The starting design is a 69-residue minibinder, two helices joined by a short loop and rich in acidic side chains. Its target is a phasin protein from Ferrovum sp. PN-J185, and at the outset the model cannot say with confidence where the binder sits on it. Every structure and binding effect here is a computed estimate, not a measurement.

Target: MTFTNNNDKNTQSISMEQLNAIWMPFWTLSSNLFNVQKEYATDRLDHIKKNTDHLTDKVVKSIENHQPIQAQEVVQFFLQQQSHLMALNVATWRKYEELITAFYTNMQHSSAHQVTTIAKTTT

Starting binder: DEDDFEILLEILDQFRENLEELIEAFEKVDKEGGDEEDIEEIEEKLEISFSKFFFEFFIFLEIREKKKR

The two are predicted to dock like this:
Amino acid sequence: MTFTNNNDKNTQSISMEQLNAIWMPFWTLSSNLFNVQKEYATDRLDHIKKNTDHLTDKVVKSIENHQPIQAQEVVQFFLQQQSHLMALNVATWRKYEELITAFYTNMQHSSAHQVTTIAKTTT
Amino acid sequence: DEDDFEILLEILDQFRENLEELIEAFEKVDKEGGDEEDIEEIEEKLEISFSKFFFEFFIFLEIREKKKR
Repeated sequence: MTFTNNNDKNTQSISMEQLNAIWMPFWTLSSNLFNVQKEYATDRLDHIKKNTDHLTDKVVKSIENHQPIQAQEVVQFFLQQQSHLMALNVATWRKYEELITAFYTNMQHSSAHQVTTIAKTTT
Repeated sequence: DEDDFEILLEILDQFRENLEELIEAFEKVDKEGGDEEDIEEIEEKLEISFSKFFFEFFIFLEIREKKKR
């Protein structure tokens, strides 16, 4: 007959539930940071693809209309793309900052709760 | 000149093919799972592909405009 497990409620060892609760905010932060990275990559790729398709259409129309595209127009097109990508970078950094700030705030509240709990039990 | 524009379209089409491959690679990472290194590799390949494309396309177009003067 196999023994019942020894990790029952009155042991002094850390339970899997307690360990998971300690590490859950770290896994949540890691997952959210990864999702922001994926959103950034998607938005960046989609924007570059869309602009490249528009540039392709301009080149085709230039051939059809016998009107050469000016280099200045191409430069403006790429500068506008870079401006949008810079704005995306700023927005993404703001999302990272918000996630990290929320993580620290949550950790501070958890630490204060644990200290209060310990003080109550030691009276 | 039409032959010159065919070269520009070929440069552009190569970059579009590279973009499609990167988009498909990202969709595979997102759908099937992956990590930060997989996404960072895709972004690095994008930077390399874009730098090559921008150099070829813009410089070729600038040389042609100066030549027509």

Each design mutates the best design so far and is compared with it.

## Design 1

Q: Is Leu9→Gln + Glu65→Arg predicted to make the binder less effective?

A: Yes, predicted binding weakens. The first helix trades a hydrophobic side chain for a polar one, and the second has a charge reversed. Neither version docks convincingly, so contacts cannot explain the drop.

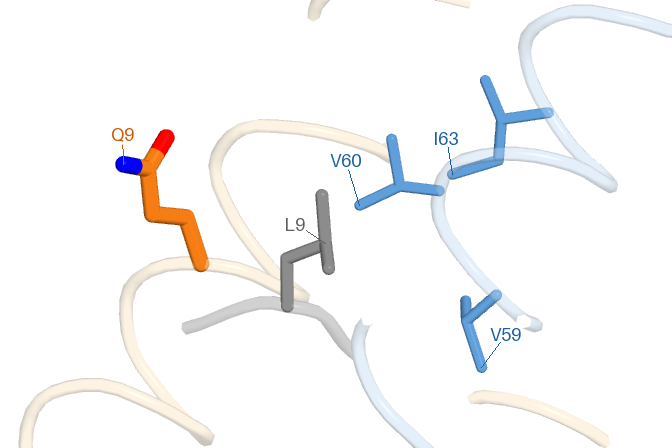
Leu9→Gln near target Val59, Val60 and Ile63, with the old side chain gray, the new one orange and target residues blue. Only one of the repeated predictions is pictured each time, with dashes for its possible hydrogen bonds; a bond that most other predictions lack is treated as absent in the text.

## Design 2

Q: How does Leu12→Val + Ile39→Gln look for predicted binding?

A: Poor; it deteriorates. Each helix gives up some hydrophobic surface, which may matter, but the binder's placement remains uncertain.

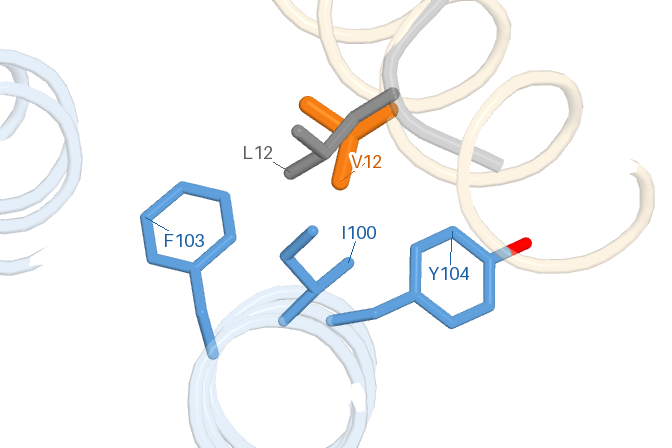
Leu12→Val near target Ile100, Phe103 and Tyr104, with the old binder overlaid on the new pose.

## Design 3

Q: Which way should Arg16→Lys + Leu22→Phe shift affinity?

A: Downward; affinity likely drops. These first-helix swaps keep a positive charge and enlarge a hydrophobic side chain. They look conservative, and there is no reliable pose to show what they cost.

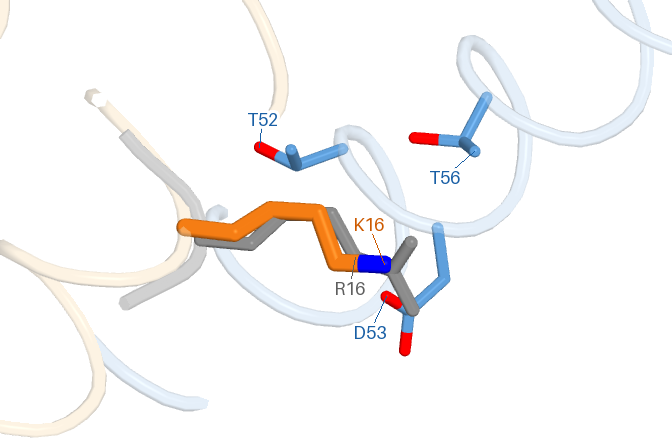
Arg16→Lys near target Thr52, Asp53 and Thr56.

## Design 4

Q: Can you tell whether Phe57→His + Glu65→Arg damages the modelled interface?

A: Yes, binding likely suffers. The second helix gets a more polar ring and a reversed charge. The pose is still unresolved, and neither mutation can be singled out.

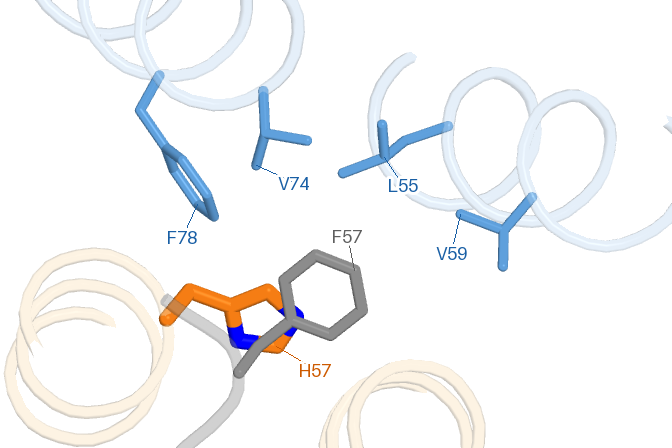
Phe57→His near target Leu55, Val59, Val74 and Phe78.

## Design 5

Q: Does Glu65→Val make for a less effective binder in the model?

A: Yes, predicted binding falls, again without a trustworthy pose. Every design replacing the binder's Glu65 has lost ground, perhaps because glutamate suits the end of this helix. The starting design remains the best so far.

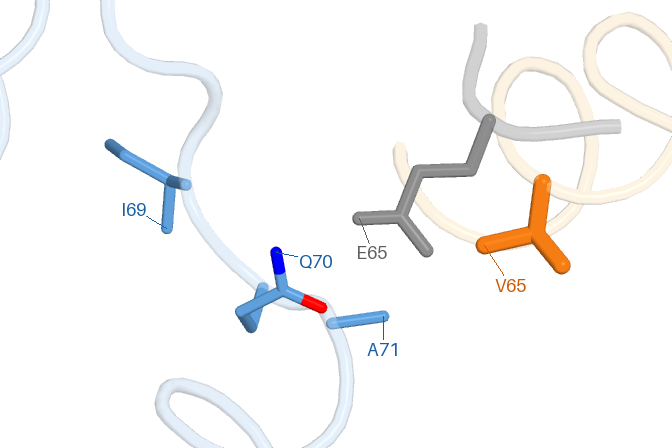
Glu65→Val near target Ile69, Gln70 and Ala71.

## Design 6

Q: What is the binding outlook for Leu12→Asp + Phe53→Met?

A: Poor; computed binding declines. A charge replaces a leucine in the first helix, and the second loses an aromatic ring. Burying aspartate is usually costly, but the docking is too uncertain to test that idea.

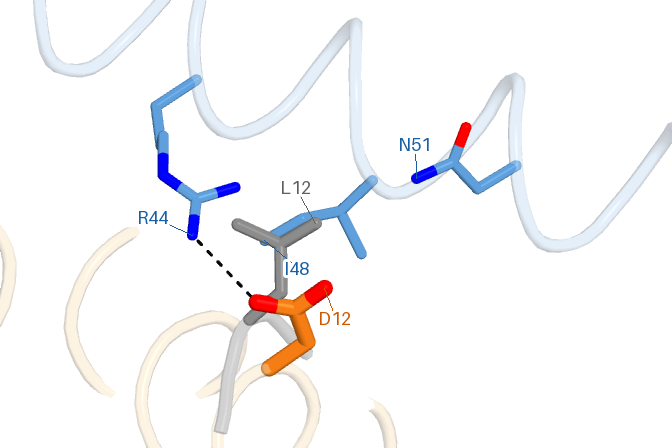
Leu12→Asp near target Arg44, Ile48 and Asn51, with the old binder overlaid on the new pose.

## Design 7

Q: In which direction is Glu36→Lys expected to move affinity?

A: Sharply upward in the prediction, and the binder now settles into a definite pose. Its Lys36, early in the second helix, only grazes target Phe34 and Gln37, too little to explain such a gain. Relieving repulsion in a very acidic stretch of the binder is one possibility. This becomes the best design so far.

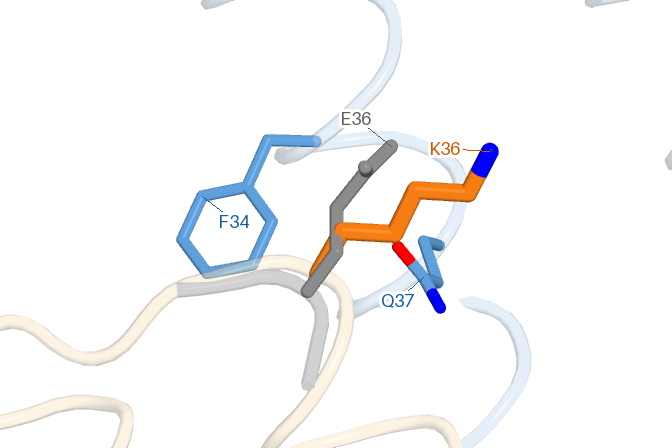
Glu36→Lys beside target Phe34 and Gln37.

## Design 8

Q: Would Ile39→Val + Phe53→Thr harm the predicted interface?

A: No, binding likely holds. The binder's shorter Val39 keeps target Phe34 and Gln37 but lets go of Lys38. Its Phe53 lay against target Phe77 and Phe78, whereas threonine just brushes Phe78. New contacts from binder Phe5 and Arg64 to target Ile69 may compensate. Neither mutation is kept.

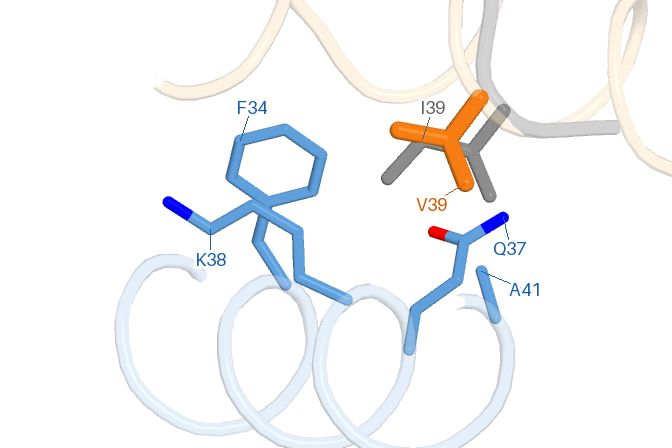
Ile39→Val among target Phe34, Gln37, Lys38 and Ala41.

## Design 9

Q: Does Leu9→Ala + Glu47→Val leave the binder less effective, by prediction?

A: Yes, much less, and the defined pose disappears. Binder Leu9 rested on target Val59 and Ile63, a hydrophobic patch that alanine is probably too short to cover. Binder Glu47 only skimmed target Arg44, though valine removes any charge attraction there. Either loss could matter.

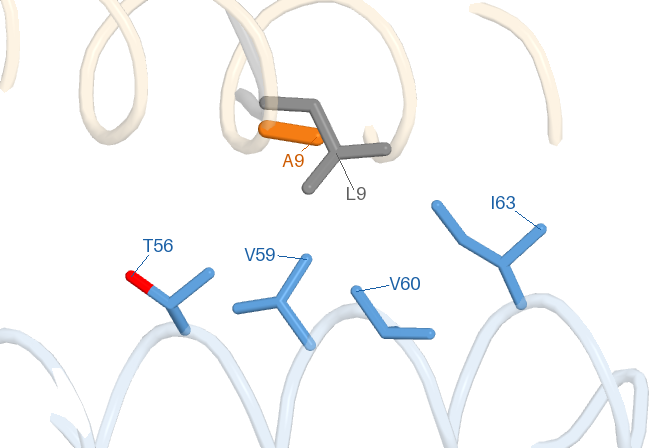
Leu9→Ala near target Thr56, Val59, Val60 and Ile63.

## Design 10

Q: How does modelled binding fare with Leu8→Tyr + Arg16→Val?

A: Very poorly; it deteriorates steeply and the placement becomes uncertain. Binder Arg16 lay along target Thr52 and Thr56 and formed a salt bridge with Asp53, which valine cannot do. Tyrosine also adds bulk where binder Leu8 met target Val59, so the blame may be shared.

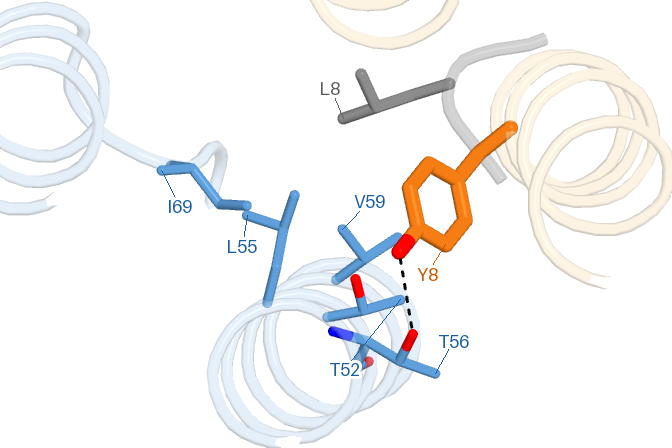
Leu8→Tyr near target Thr52, Leu55, Thr56, Val59 and Ile69.

## Design 11

Q: Which direction would you predict for affinity after Phe26→Met?

A: Upward; affinity likely rises. Late in the first helix, methionine keeps the ring's contacts with target Lys38 and Leu45 but gives up Ala41 and Thr42. Binder Glu20, Leu22 and Glu43 now reach target Lys49, Leu45 and Ala41 respectively, although binder Leu12 slips off target Thr56. A flexible side chain may let its neighbors settle closer. Met26 is carried forward.

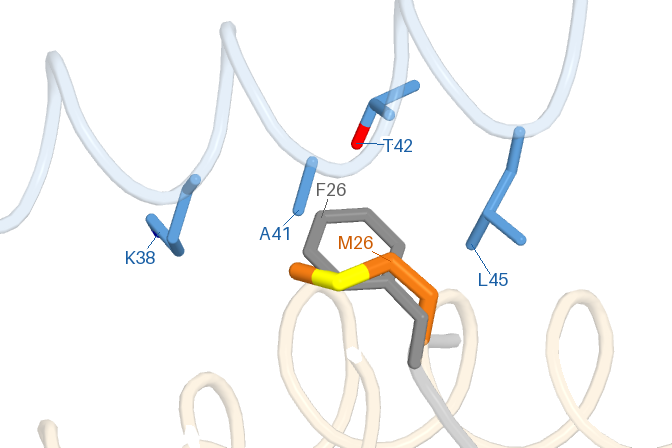
Phe26→Met among target Lys38, Ala41, Thr42 and Leu45.

## Design 12

Q: Is Asp35→Thr + Ile39→Val likely to damage the interface?

A: No, it likely benefits binding. In the binder's loop, Thr35 grazes target Phe34 just as aspartate did, while Val39 again releases target Lys38. Binder Lys36 now leans on Phe34 and Leu12 regains target Thr56, though the salt bridge from binder Asp30 to Lys38 goes. Shedding another negative charge may help, but neither mutation is tested alone. Both are kept.

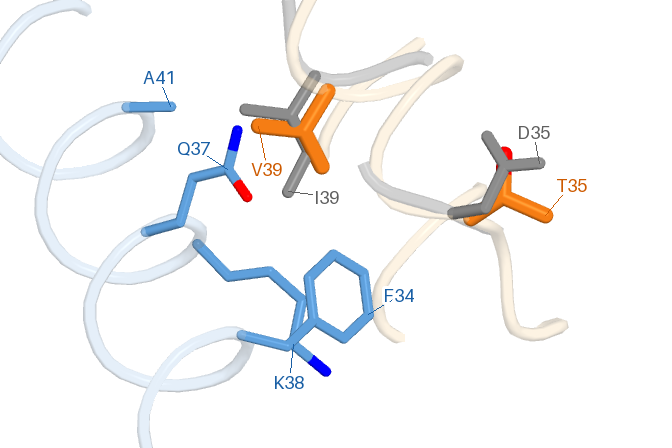
Asp35→Thr and Ile39→Val near target Phe34, Gln37, Lys38 and Ala41.

## Design 13

Q: Should we expect a less effective binder from Leu19→Ile + Thr35→Val?

A: No; it is predicted to be about equally effective. Binder Ile19 adds target Leu45 to leucine's contacts with Ile48 and Lys49, and Val35 stays at the fringe of target Phe34. The Asp30 bridge to target Lys38 returns, but binder Leu12 and Phe57 lose target Thr56 and Leu55 respectively. Gains and losses seem to cancel, and the pair is not adopted.

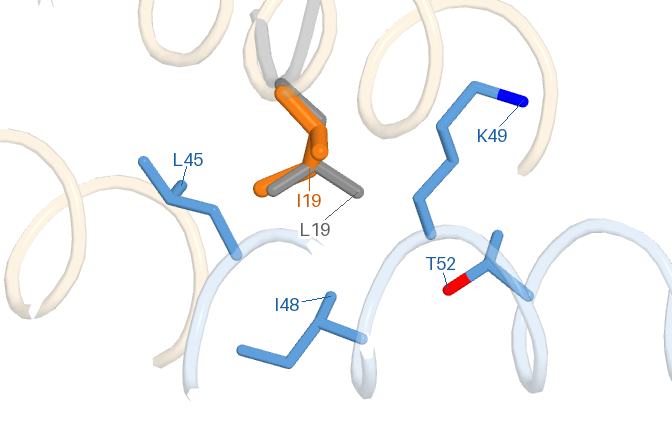
Leu19→Ile among target Leu45, Ile48, Lys49 and Thr52.

## Design 14

Q: How does Met26→Phe look for computed binding?

A: Poor; predicted binding weakens. The ring recovers target Ala41 and Thr42, and binder Asp30 pairs with target Lys38. However, binder Leu22 loses target Leu45 and Glu43 loses Ala41. This mirrors design 11, suggesting that phenylalanine makes its extra contacts at its neighbors' expense. Methionine stays.

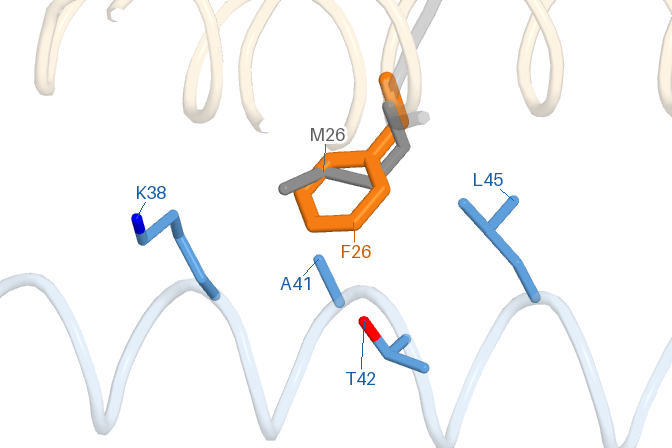
Met26→Phe among target Lys38, Ala41, Thr42 and Leu45.

## Design 15

Q: Where does the model send affinity with Val29→Ser + Gly34→Asp?

A: Steeply downward; affinity likely drops a long way. Binder Val29 lightly touched target Lys38, and serine makes no lasting contact. In the loop, where glycine only brushed target Phe34, Asp34 presses on it and forms a salt bridge with Lys38. Binder Glu43 also gains a hydrogen bond to target Gln37. These contacts do not explain the fall; the binder's turn may need glycine's flexibility or valine's packing.

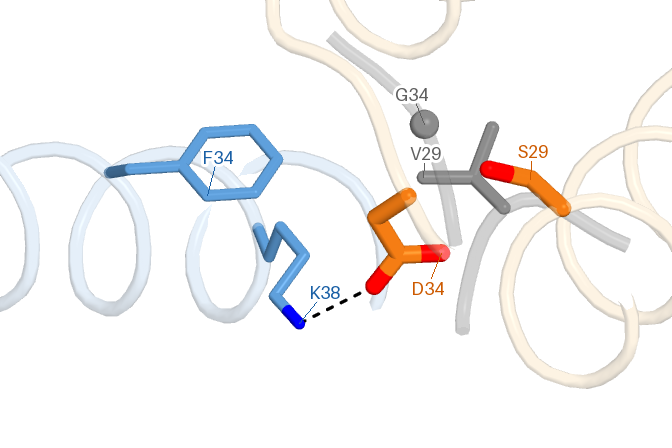
Val29→Ser and Gly34→Asp near target Phe34 and Lys38.

## Design 16

Q: Can you say whether Leu8→His hurts the predicted interface?

A: It does not; binding likely holds. Histidine drops leucine's contact with target Val59, while binder Leu61 picks up target Ala71. Position 8 thus seems dispensable, which points toward Arg16 in design 10, although tyrosine is larger than histidine. Leu8 is retained.

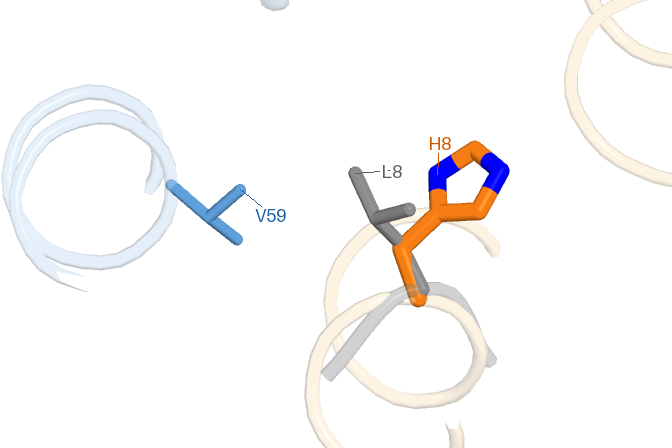
Leu8→His near target Val59.

## Design 17

Q: Is the binder predicted to be less effective with Val29→Lys + Phe53→Asn?

A: Yes, far less. Binder Lys29 loses valine's light touch on target Lys38 and brings a like charge, while Asn53 abandons target Phe77 and Phe78. New contacts from binder Asp30 to target Lys38 and Phe50 to target Ile48 do not rescue it. Threonine was tolerated at 53 in design 8, and both designs replacing Val29 fall sharply, so valine is a suspect, though never isolated.

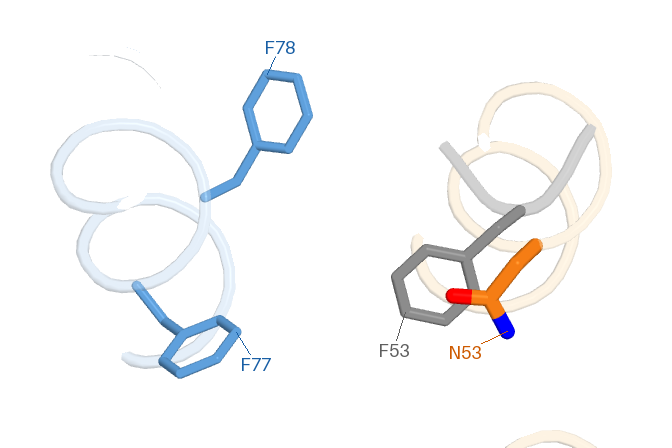
Phe53→Asn near target Phe77 and Phe78.

## Design 18

Q: What does the prediction make of Phe5→Glu + Phe57→Ile?

A: Promising: modelled binding improves. Binder Glu5 keeps the ring's contacts with target Ile63 and Pro68 and adds a hydrogen bond to the backbone of Ile69, a good use of a polar tip beside a loop. Binder Ile57 holds target Phe78 but releases Leu55 and Val74. Elsewhere, binder Glu2 hydrogen-bonds to target His66, and Leu9 and Leu61 reach target Val60 and Ala71 respectively. The credit cannot be divided, and both mutations are kept.

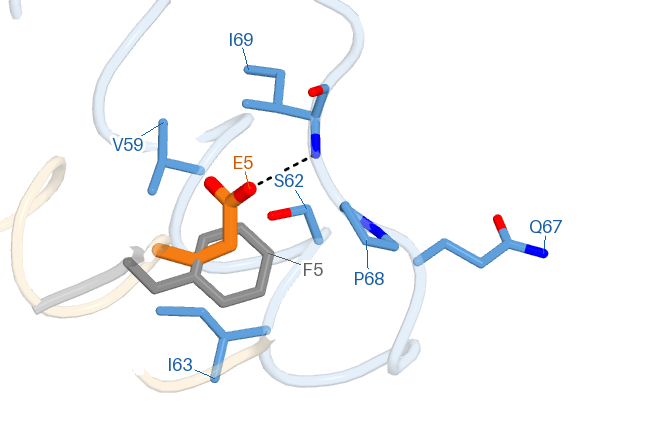
Phe5→Glu near target Val59, Ser62, Ile63, Gln67, Pro68 and Ile69.

## What the target favors

Design 18 is the best overall, with a confidently modelled interface and much stronger predicted binding than the start. It carries Phe5→Glu + Phe26→Met + Asp35→Thr + Glu36→Lys + Ile39→Val + Phe57→Ile.

Final binder: DEDDEEILLEILDQFRENLEELIEAMEKVDKEGGTKEDVEEIEEKLEISFSKFFFEIFIFLEIREKKKR

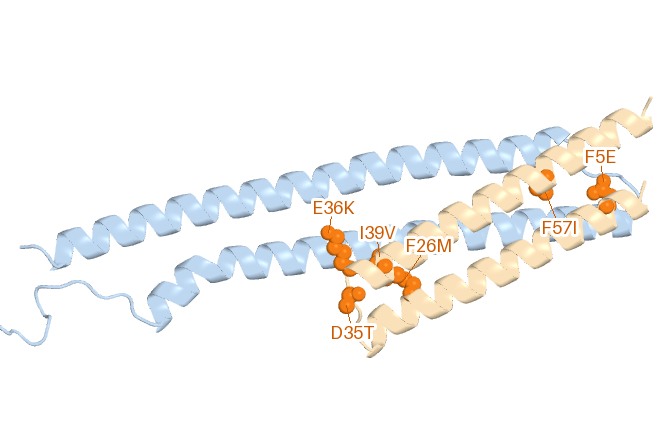
The final complex, with the target pale blue, the binder pale orange and side chains that differ from the start as orange spheres.

The predictions favor a long hydrophobic face against the target's helices. Binder Leu9, Leu12, Phe15, Leu19, Leu22, Ile23 and Leu46 cover the stretch from target Arg44 to Val60, while Phe50, Phe53, Phe54 and Ile57 gather around target Phe78. Flexible methionine is preferred to phenylalanine at binder position 26, and position 8 tolerates histidine.

Polar partners line that face: binder Arg16 with target Asp53, Glu20 with target Lys49, and Glu47 with target Arg44. Binder Glu2, Glu5 and Arg64 hydrogen-bond to the target loop at His66 and Ile69. Near target Phe34, lysine at binder position 36 is the clearest single predicted gain, and threonine at 35 with valine at 39 adds to it.

The predictions discourage stripping back the binder's Leu9 or Arg16, or replacing its Val29 or Gly34, though that evidence comes from paired mutations. Nor do they reward contacts for their own sake: salt bridges to target Lys38 repeatedly appear in designs whose predicted binding is unchanged or weaker.